Designing a minibinder against the small subunit of 3-isopropylmalate dehydratase

Charged and polar side chains give up favorable contacts with water when a binder covers them, while nonpolar ones benefit from burial. This site on the small subunit of 3-isopropylmalate dehydratase posed both problems at once, mixing arginines, glutamate and serines with tyrosines and isoleucines. All structures and binding outcomes here came from computer prediction, and none was measured experimentally.

The target sequence was: MKMQGRVWKYGDNVNTDVIFPGKYTYTLTDRDEIAKHALEDLDPTFVQGVQSGDIVVAGRNWGCGSSREQAATCLVYNGITVMIAESYSRIFYRNAINCGLLAIAAPAAVAAIRAGETITVDLDHHVIRCDAGEFQFPSFSASIMGIIQAGGLIEYVKRKMALAPAEVIAA

The starting binder, 80 residues long, was: MIKEEIMEPQKAEYKLVLIRRELYEIGHILYKKKEKSKSKKIKKEIQKAMDKIDKILEIVDEQMTVEFEMIQMLDKEKEQ

Modelled complex:
């Protein structure tokens, strides 16, 4: 499975409030409304220019601060299915995976990738291909890949629950 | 031949995600009622309720992280 898209590149310590402002936590429930405010206080051009399949690249500690799930869903609702950073906050990482956003930690790739560049993420070979070269990233667990391929935790669990009743009958 | 079973932490995290959805919905309902109210006293009471939703969400999110990390630990055991 290969993902290809144009890069939106940001720096270190991008907190959840600049990814998705806290004032919208309870005021917006609609997917399209949430998408419109992605990166509102970091890069207001993002929602105007983003194309489905584009890739966010960032530095250290992406998603620090509050546990707000909309910091991840706002990206997914704009068609971001993969991002690359040096590191992620623990809660953002969990929220990202659970909403179908693959979060790759690859510091060397982050250093080499330029904003606006088109890159390829090859999940079969665990490599990021960009103009500067190829960069390996660690494989993901079976559970994480299952959640990503299902488009999120809820769909993943629903699919497994549909299989489990048929396989429960044993001697 | 070998079926792939849902791990108990996966079930738990799934339930917590559903609970979080309901809490966001309750927060939205409270927000709308706060916006409609003309009474400072009632707005303050509604804000107190919304603050409780925030505290509950913190607990839910902490437990979701525990379940998520337990899933990753169990995956590592299966790969060894």
């Amino acid at each position: 499975m290969k993902m290809q898209g144009r890069v939106w590149k940001y720096g270190d310590n991008v907190n959840t409030d600049v990814i998705f402002p806290g004032k919208y936590t309870y005021t917006l429930t609609d997917r399209d409304e949430i998408a419109k405010h992605a990166l509102e206080d970091l890069d207001p051009t993002f929602v105007q220019g983003v194309q489905s399949g584009d890739i966010v690249v960032a530095g250290r500690n992406w998603g620090c601060g509050s546990s707000r799930e909309q910091a991840a869903t706002c990206l997914v609702y704009n068609g971001i299915t993969v991002m690359i950073a040096e590191s992620y906050s623990r809660i953002f990482y969990r929220n990202a995976i659970n909403c179908g956003l693959l979060a790759i930690a690859a510091p060397a790739a982050v250093a080499a990738i330029r904003a606006g560049e088109t890159i390829t993420v090859d999940l079969d070979h665990h490599v990021i291909r960009c103009d500067a070269g190829e960069f390996q990233f660690p494989s993901f667990s079976a559970s994480i890949m299952g959640i990503i391929q299902a488009g999120g935790l809820i769909e993943y669990v629903k699919r497994k629950m549909a299989l489990a009743p048929a396989e429960v009958i044993a001697a | 031949m070998i079926k792939e079973e849902i791990m108990e932490p996966q079930k738990a995290e799934y339930k917590l995600v559903l609970i979080r959805r309901e809490l966001y919905e309750i927060g939205h309902i409270l927000y709308k009622k706060k916006e409609k109210s003309k009474s400072k006293k009632i707005k303050k009471e509604i804000q107190k309720a919304m603050d409780k939703i925030d505290k509950i969400l913190e607990i839910v999110d902490e437990q979701m992280t525990v379940e998520f990390e337990m899933i990753q630990m169990l995956d590592k055991e299966k790969e060894q």

The binder met the target mainly through two helices. Each round was compared with the parent sequence, the best design up to that point.

Round 1 introduced E25Q, G27E and F68L, and predicted binding was greatly reduced. Binder position 25 made no lasting contact either way, and E27 gained a salt bridge to target R68. In the second helix, F68 had rested against target Y93, R94 and I97; leucine exchanged I97 for I144. Binder Y24 also lost several contacts, so the cause was uncertain.

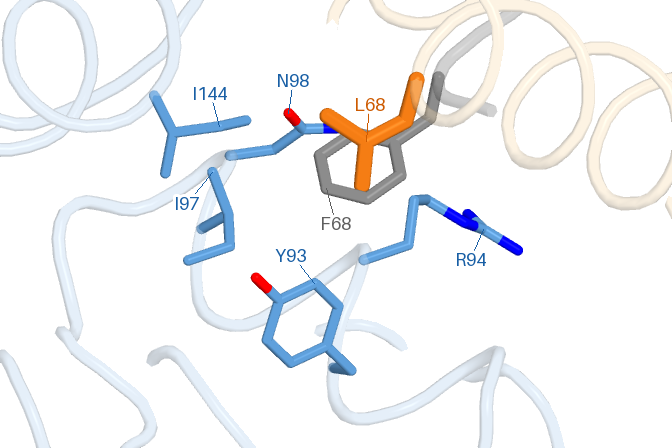
F68L near target Y93, R94, I97 and I144, with the old side chain gray, the new one orange and target residues blue. Dashes in these pictures mark polar contacts in a single prediction; the text follows the consensus of the predictions, so the two can differ.

With M7N and R20P in round 2, computed binding went down. Binder position 7 lost only a marginal contact. In the first helix, R20 had formed a salt bridge with target E69 and a hydrogen bond with N95. Proline made neither and tends to disrupt helices, making it the likelier cause.

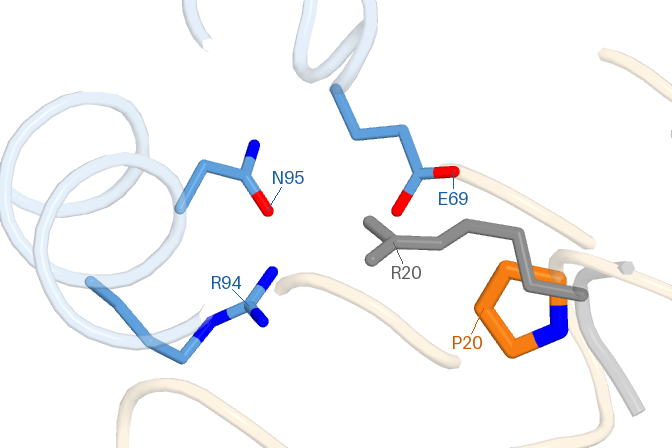
R20P with target E69, R94 and N95.

Round 3 tried I71Q and E79I, and the modelled interface deteriorated sharply. These second-helix residues had only grazed target S143 and A142, and their replacements made no lasting contact. The binder shifted position, but such small contact losses did not explain the outcome.

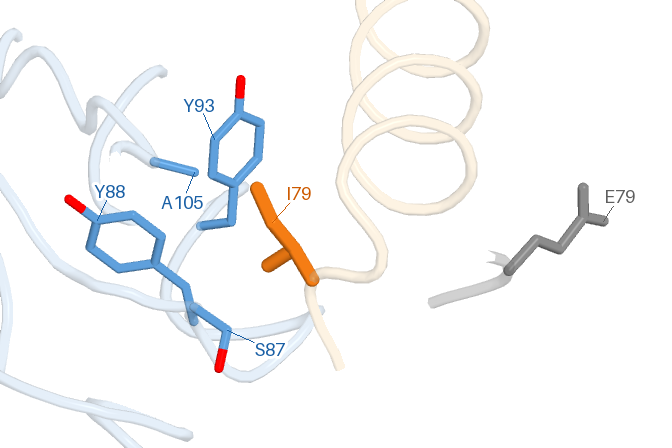
E79I with target S87, Y88, Y93 and A105, the old binder superimposed on the new pose.

E5S and E13K, in round 4, were expected to reduce affinity greatly. The binder's opening loop lost a backbone hydrogen bond to target K160. K13 kept glutamate's contacts with target N98 and L153, but placed a positive charge near target R94, which may have been unfavorable.

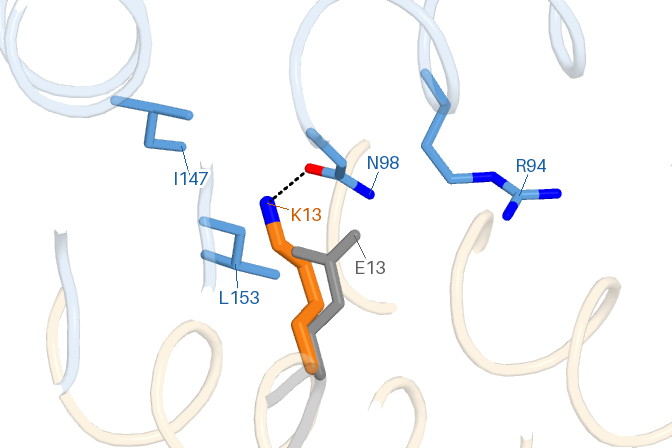
E13K with target R94, N98, I147 and L153.

Round 5 combined R21E and L57V, leaving predicted binding essentially unchanged. Binder position 21 lost touch with target I154, and the shorter V57 hardly reached target Y26. These contacts seemed dispensable, but the parent sequence was kept.

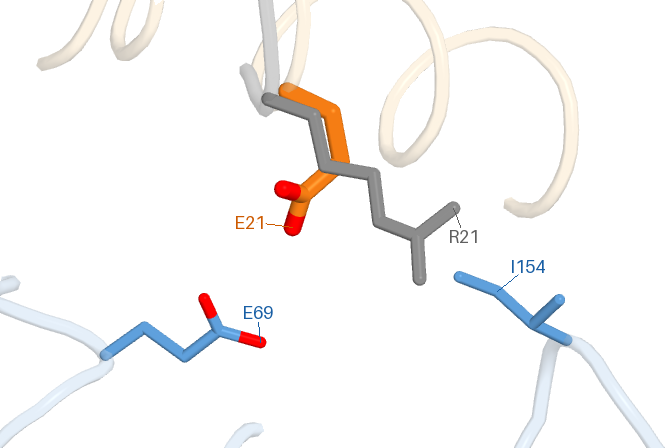
R21E with target E69 and I154.

In round 6, I71Y and D75Y lowered computed binding. Late in the binder's second helix, D75 had hydrogen-bonded to target S141 and S143, including the backbone of S143. Both new tyrosines lay against this patch, but those bonds disappeared. Added bulk apparently could not replace them.

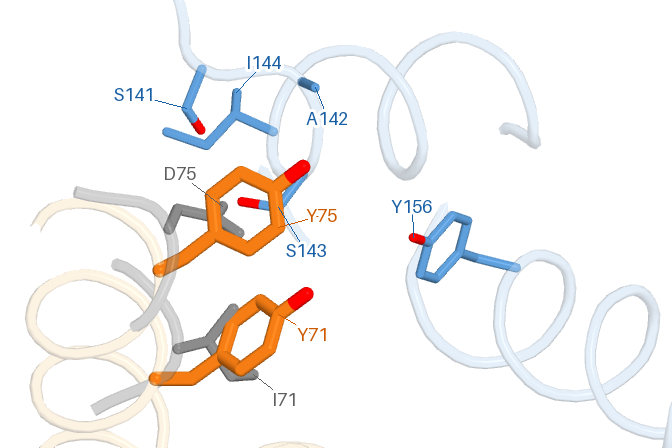
I71Y and D75Y with target S141, A142, S143 and I144.

The modelled interface deteriorated with L23N, Y31H and F68V in round 7. Binder position 23 still skimmed target Y26, and H31 kept tyrosine's contact with target T27. V68 retained target R94 but lost Y93 and I97, suggesting that valine was too small to span them.

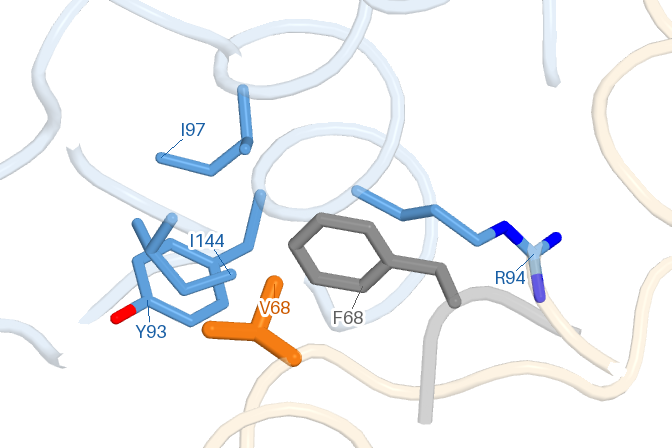
F68V with target Y93, R94, I97 and I144, the old binder superimposed on the new pose.

Round 8 paired K3Y with D75L, and predicted binding was reduced. The binder's loop lost a faint contact with target E167. Leucine, similar in size to aspartate but unable to hydrogen-bond through its side chain, only brushed target S141 and S143. This again suggested that the serines needed a polar partner.

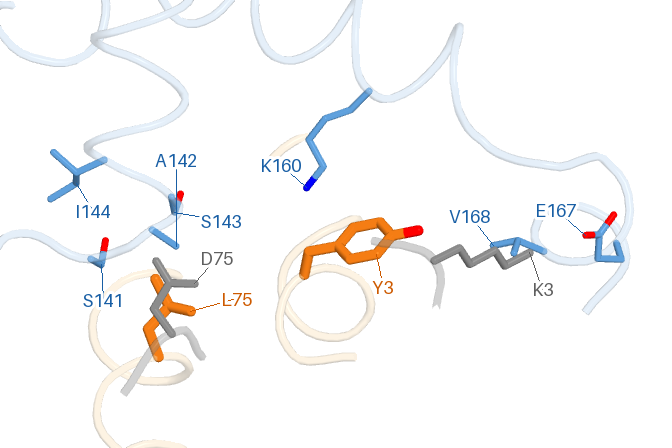
D75L and K3Y with target S141, S143, K160 and E167.

Y14I and F68Y followed in round 9, and computed binding fell steeply. In the first helix, I14 kept contact with target I154 and V157 and added L153. Y68 kept target Y93 and R94 but lost I97. Its extra hydroxyl may have fitted poorly, although losing the ring at binder position 14 could also have mattered.

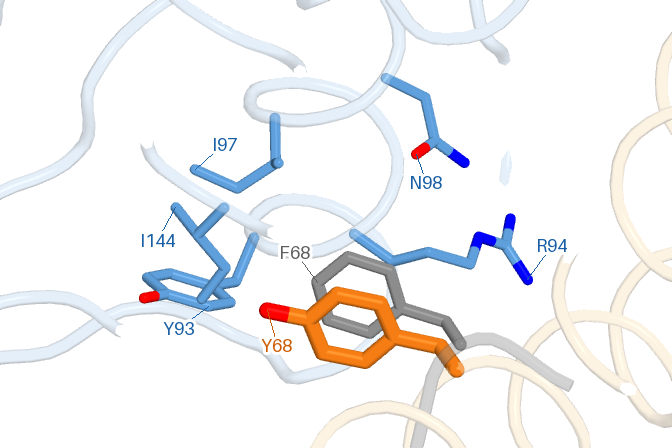
F68Y with target Y93, R94, I97 and I144.

After V17L and E69N in round 10, predicted binding stayed about level. The longer L17 reached target L153 as well as I154, while binder position 69 lost its salt bridge to target R90. The effects may have cancelled or both been small, and neither substitution was retained.

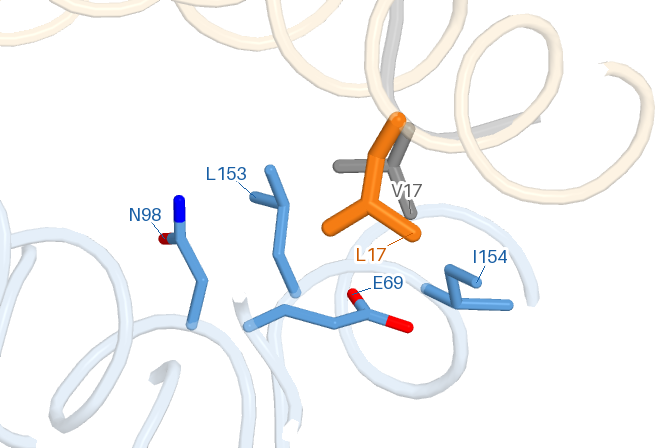
V17L with target E69, N98, L153 and I154.

Round 11 brought K3N and F68I, which were expected to reduce affinity. Binder N3 found target A164. I68 touched target R94 and I97 but missed Y93, suggesting that a branched aliphatic group could not reproduce the reach of the flat ring.

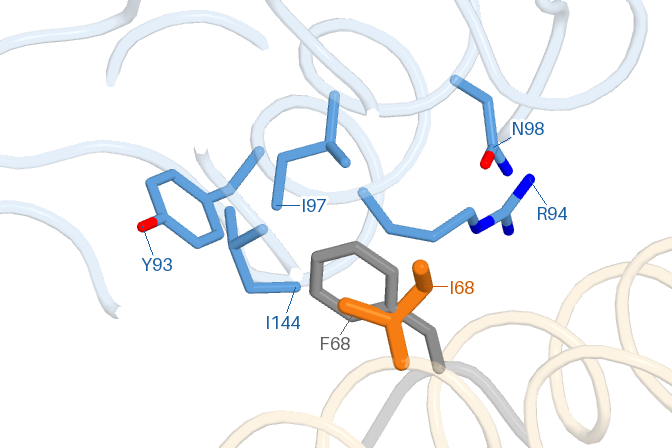
F68I with target Y93, R94, I97 and I144.

Round 12 made M7Y and Q72E, and predicted binding was improved. Binder Y7 had no lasting target contact, E72 lay against target I144 as glutamine had, and binder Q10 now met target Y156. Added negative charge may have suited the nearby target arginines, though the contacts gave no clear explanation. Both substitutions entered the parent sequence.

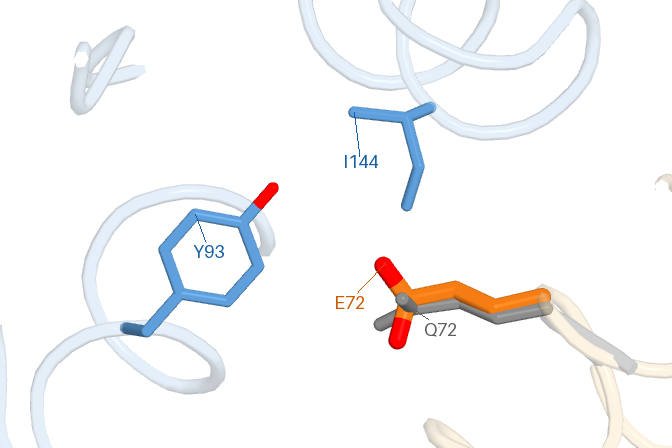
Q72E with target Y93 and I144.

With Q10E and M64E in round 13, computed binding hardly moved. Binder E10 kept target Y156 and added V157 and a salt bridge to K160, while E64 turned methionine's contact with target R94 into a salt bridge. Binder R20, however, lost its hydrogen bond to target N95. New ion pairs may only have repaid the cost of displacing water, and the parent sequence stood.

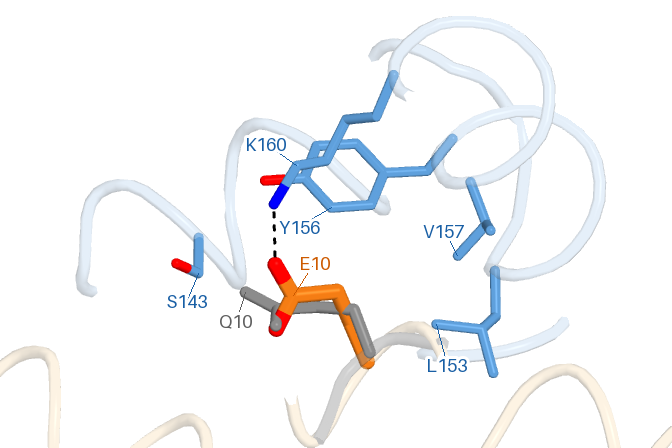
Q10E with target Y156, V157 and K160.

Round 14 introduced I2M, T65R and F68M, and the modelled interface deteriorated severely. Binder position 2 remained without a lasting contact. T65 had hydrogen-bonded to target R94, whereas R65 lost that bond and put positive charge beside target R90. M68 lost target Y93 and I144. Repulsion and poorer packing both plausibly contributed.

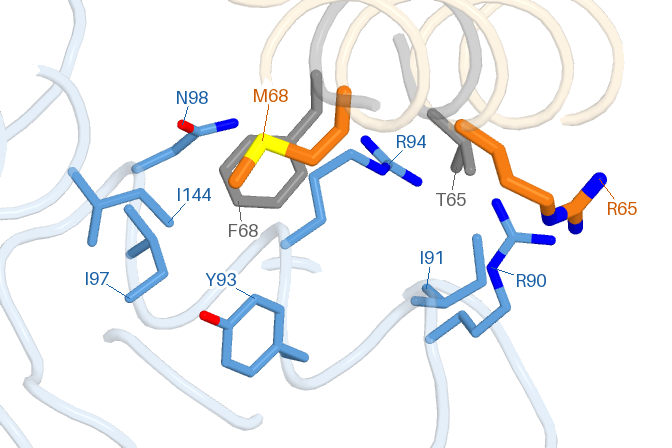
F68M and T65R with target R90, Y93, R94, I97 and I144.

Q10E, K11V and D61S, in round 15, were expected to enhance affinity. Binder E10 again paired with target K160, while V11 traded lysine's contact with target M161 for a light touch on V157. S61 gave up aspartate's contacts with target S67 and its salt bridge to R94, but hydrogen-bonded to R94 through side chain and backbone. Binder E13 also settled against that arginine. A small neutral partner may have suited it, though no substitution was tested alone. All three were carried forward.

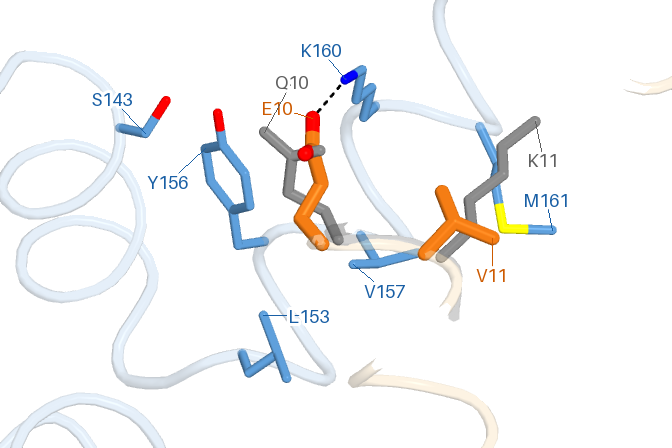
Q10E and K11V with target Y156, V157, K160 and M161.

Round 16 tried I53V, M64E and D75N, and computed binding went down. Binder V53 still touched target Y26. E64 again paired with target R94, and binder R20 again lost its bond to N95. N75 kept a hydrogen bond to target S143 but lost those to S141 and the S143 backbone, suggesting that an amide was an incomplete substitute for the carboxylate.

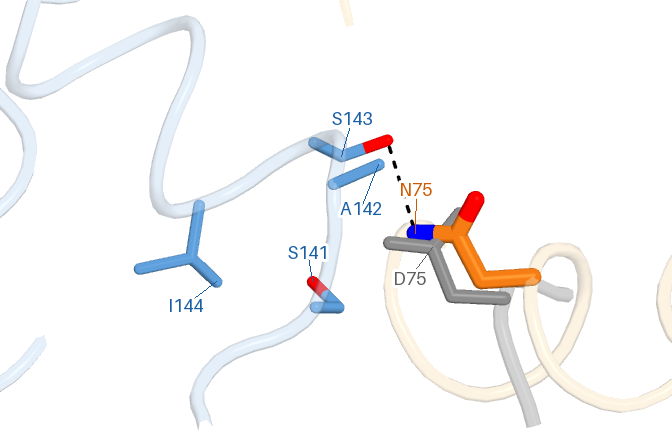
D75N with target S141, A142, S143 and I144.

The best design overall came from round 15, carrying M7Y, Q10E, K11V, D61S and Q72E. Its interface was predicted with confidence and included a salt bridge between binder E72 and target R90.

The final sequence was: MIKEEIYEPEVAEYKLVLIRRELYEIGHILYKKKEKSKSKKIKKEIQKAMDKIDKILEIVSEQMTVEFEMIEMLDKEKEQ

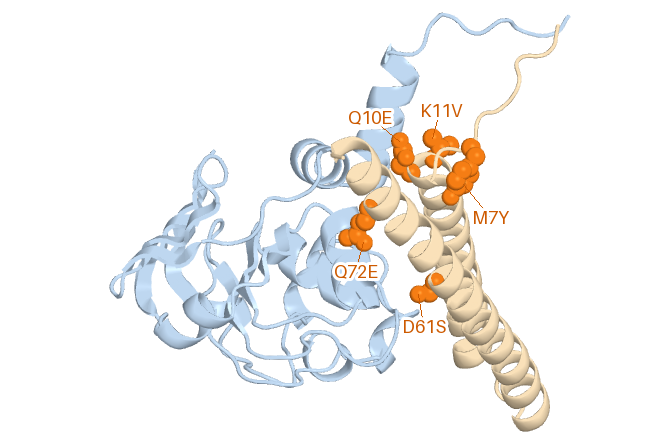
The final complex, with the target pale blue, the binder pale orange and side chains differing from the start as orange spheres.

The predictions favored phenylalanine at binder position 68, against target Y93, R94, I97 and I144, and aspartate at 75, bonded to target S141 and S143. Every design replacing either fared worse, although always with other substitutions present. They also favored keeping binder R20 opposite target E69 and N95. Binder Y14 and V17 covered target I154, while Y24, M50, I53, D54 and L57 surrounded target Y26, though these contacts were less fully tested.

Toward the target's basic residues, the predictions favored glutamate at binder positions 10, 13 and 72, with small hydroxyl side chains at 61 and 65 beside target R94. They argued against positive charge at binder positions 13 and 65, proline at 20, and adding salt bridges at the expense of existing packing and hydrogen bonds.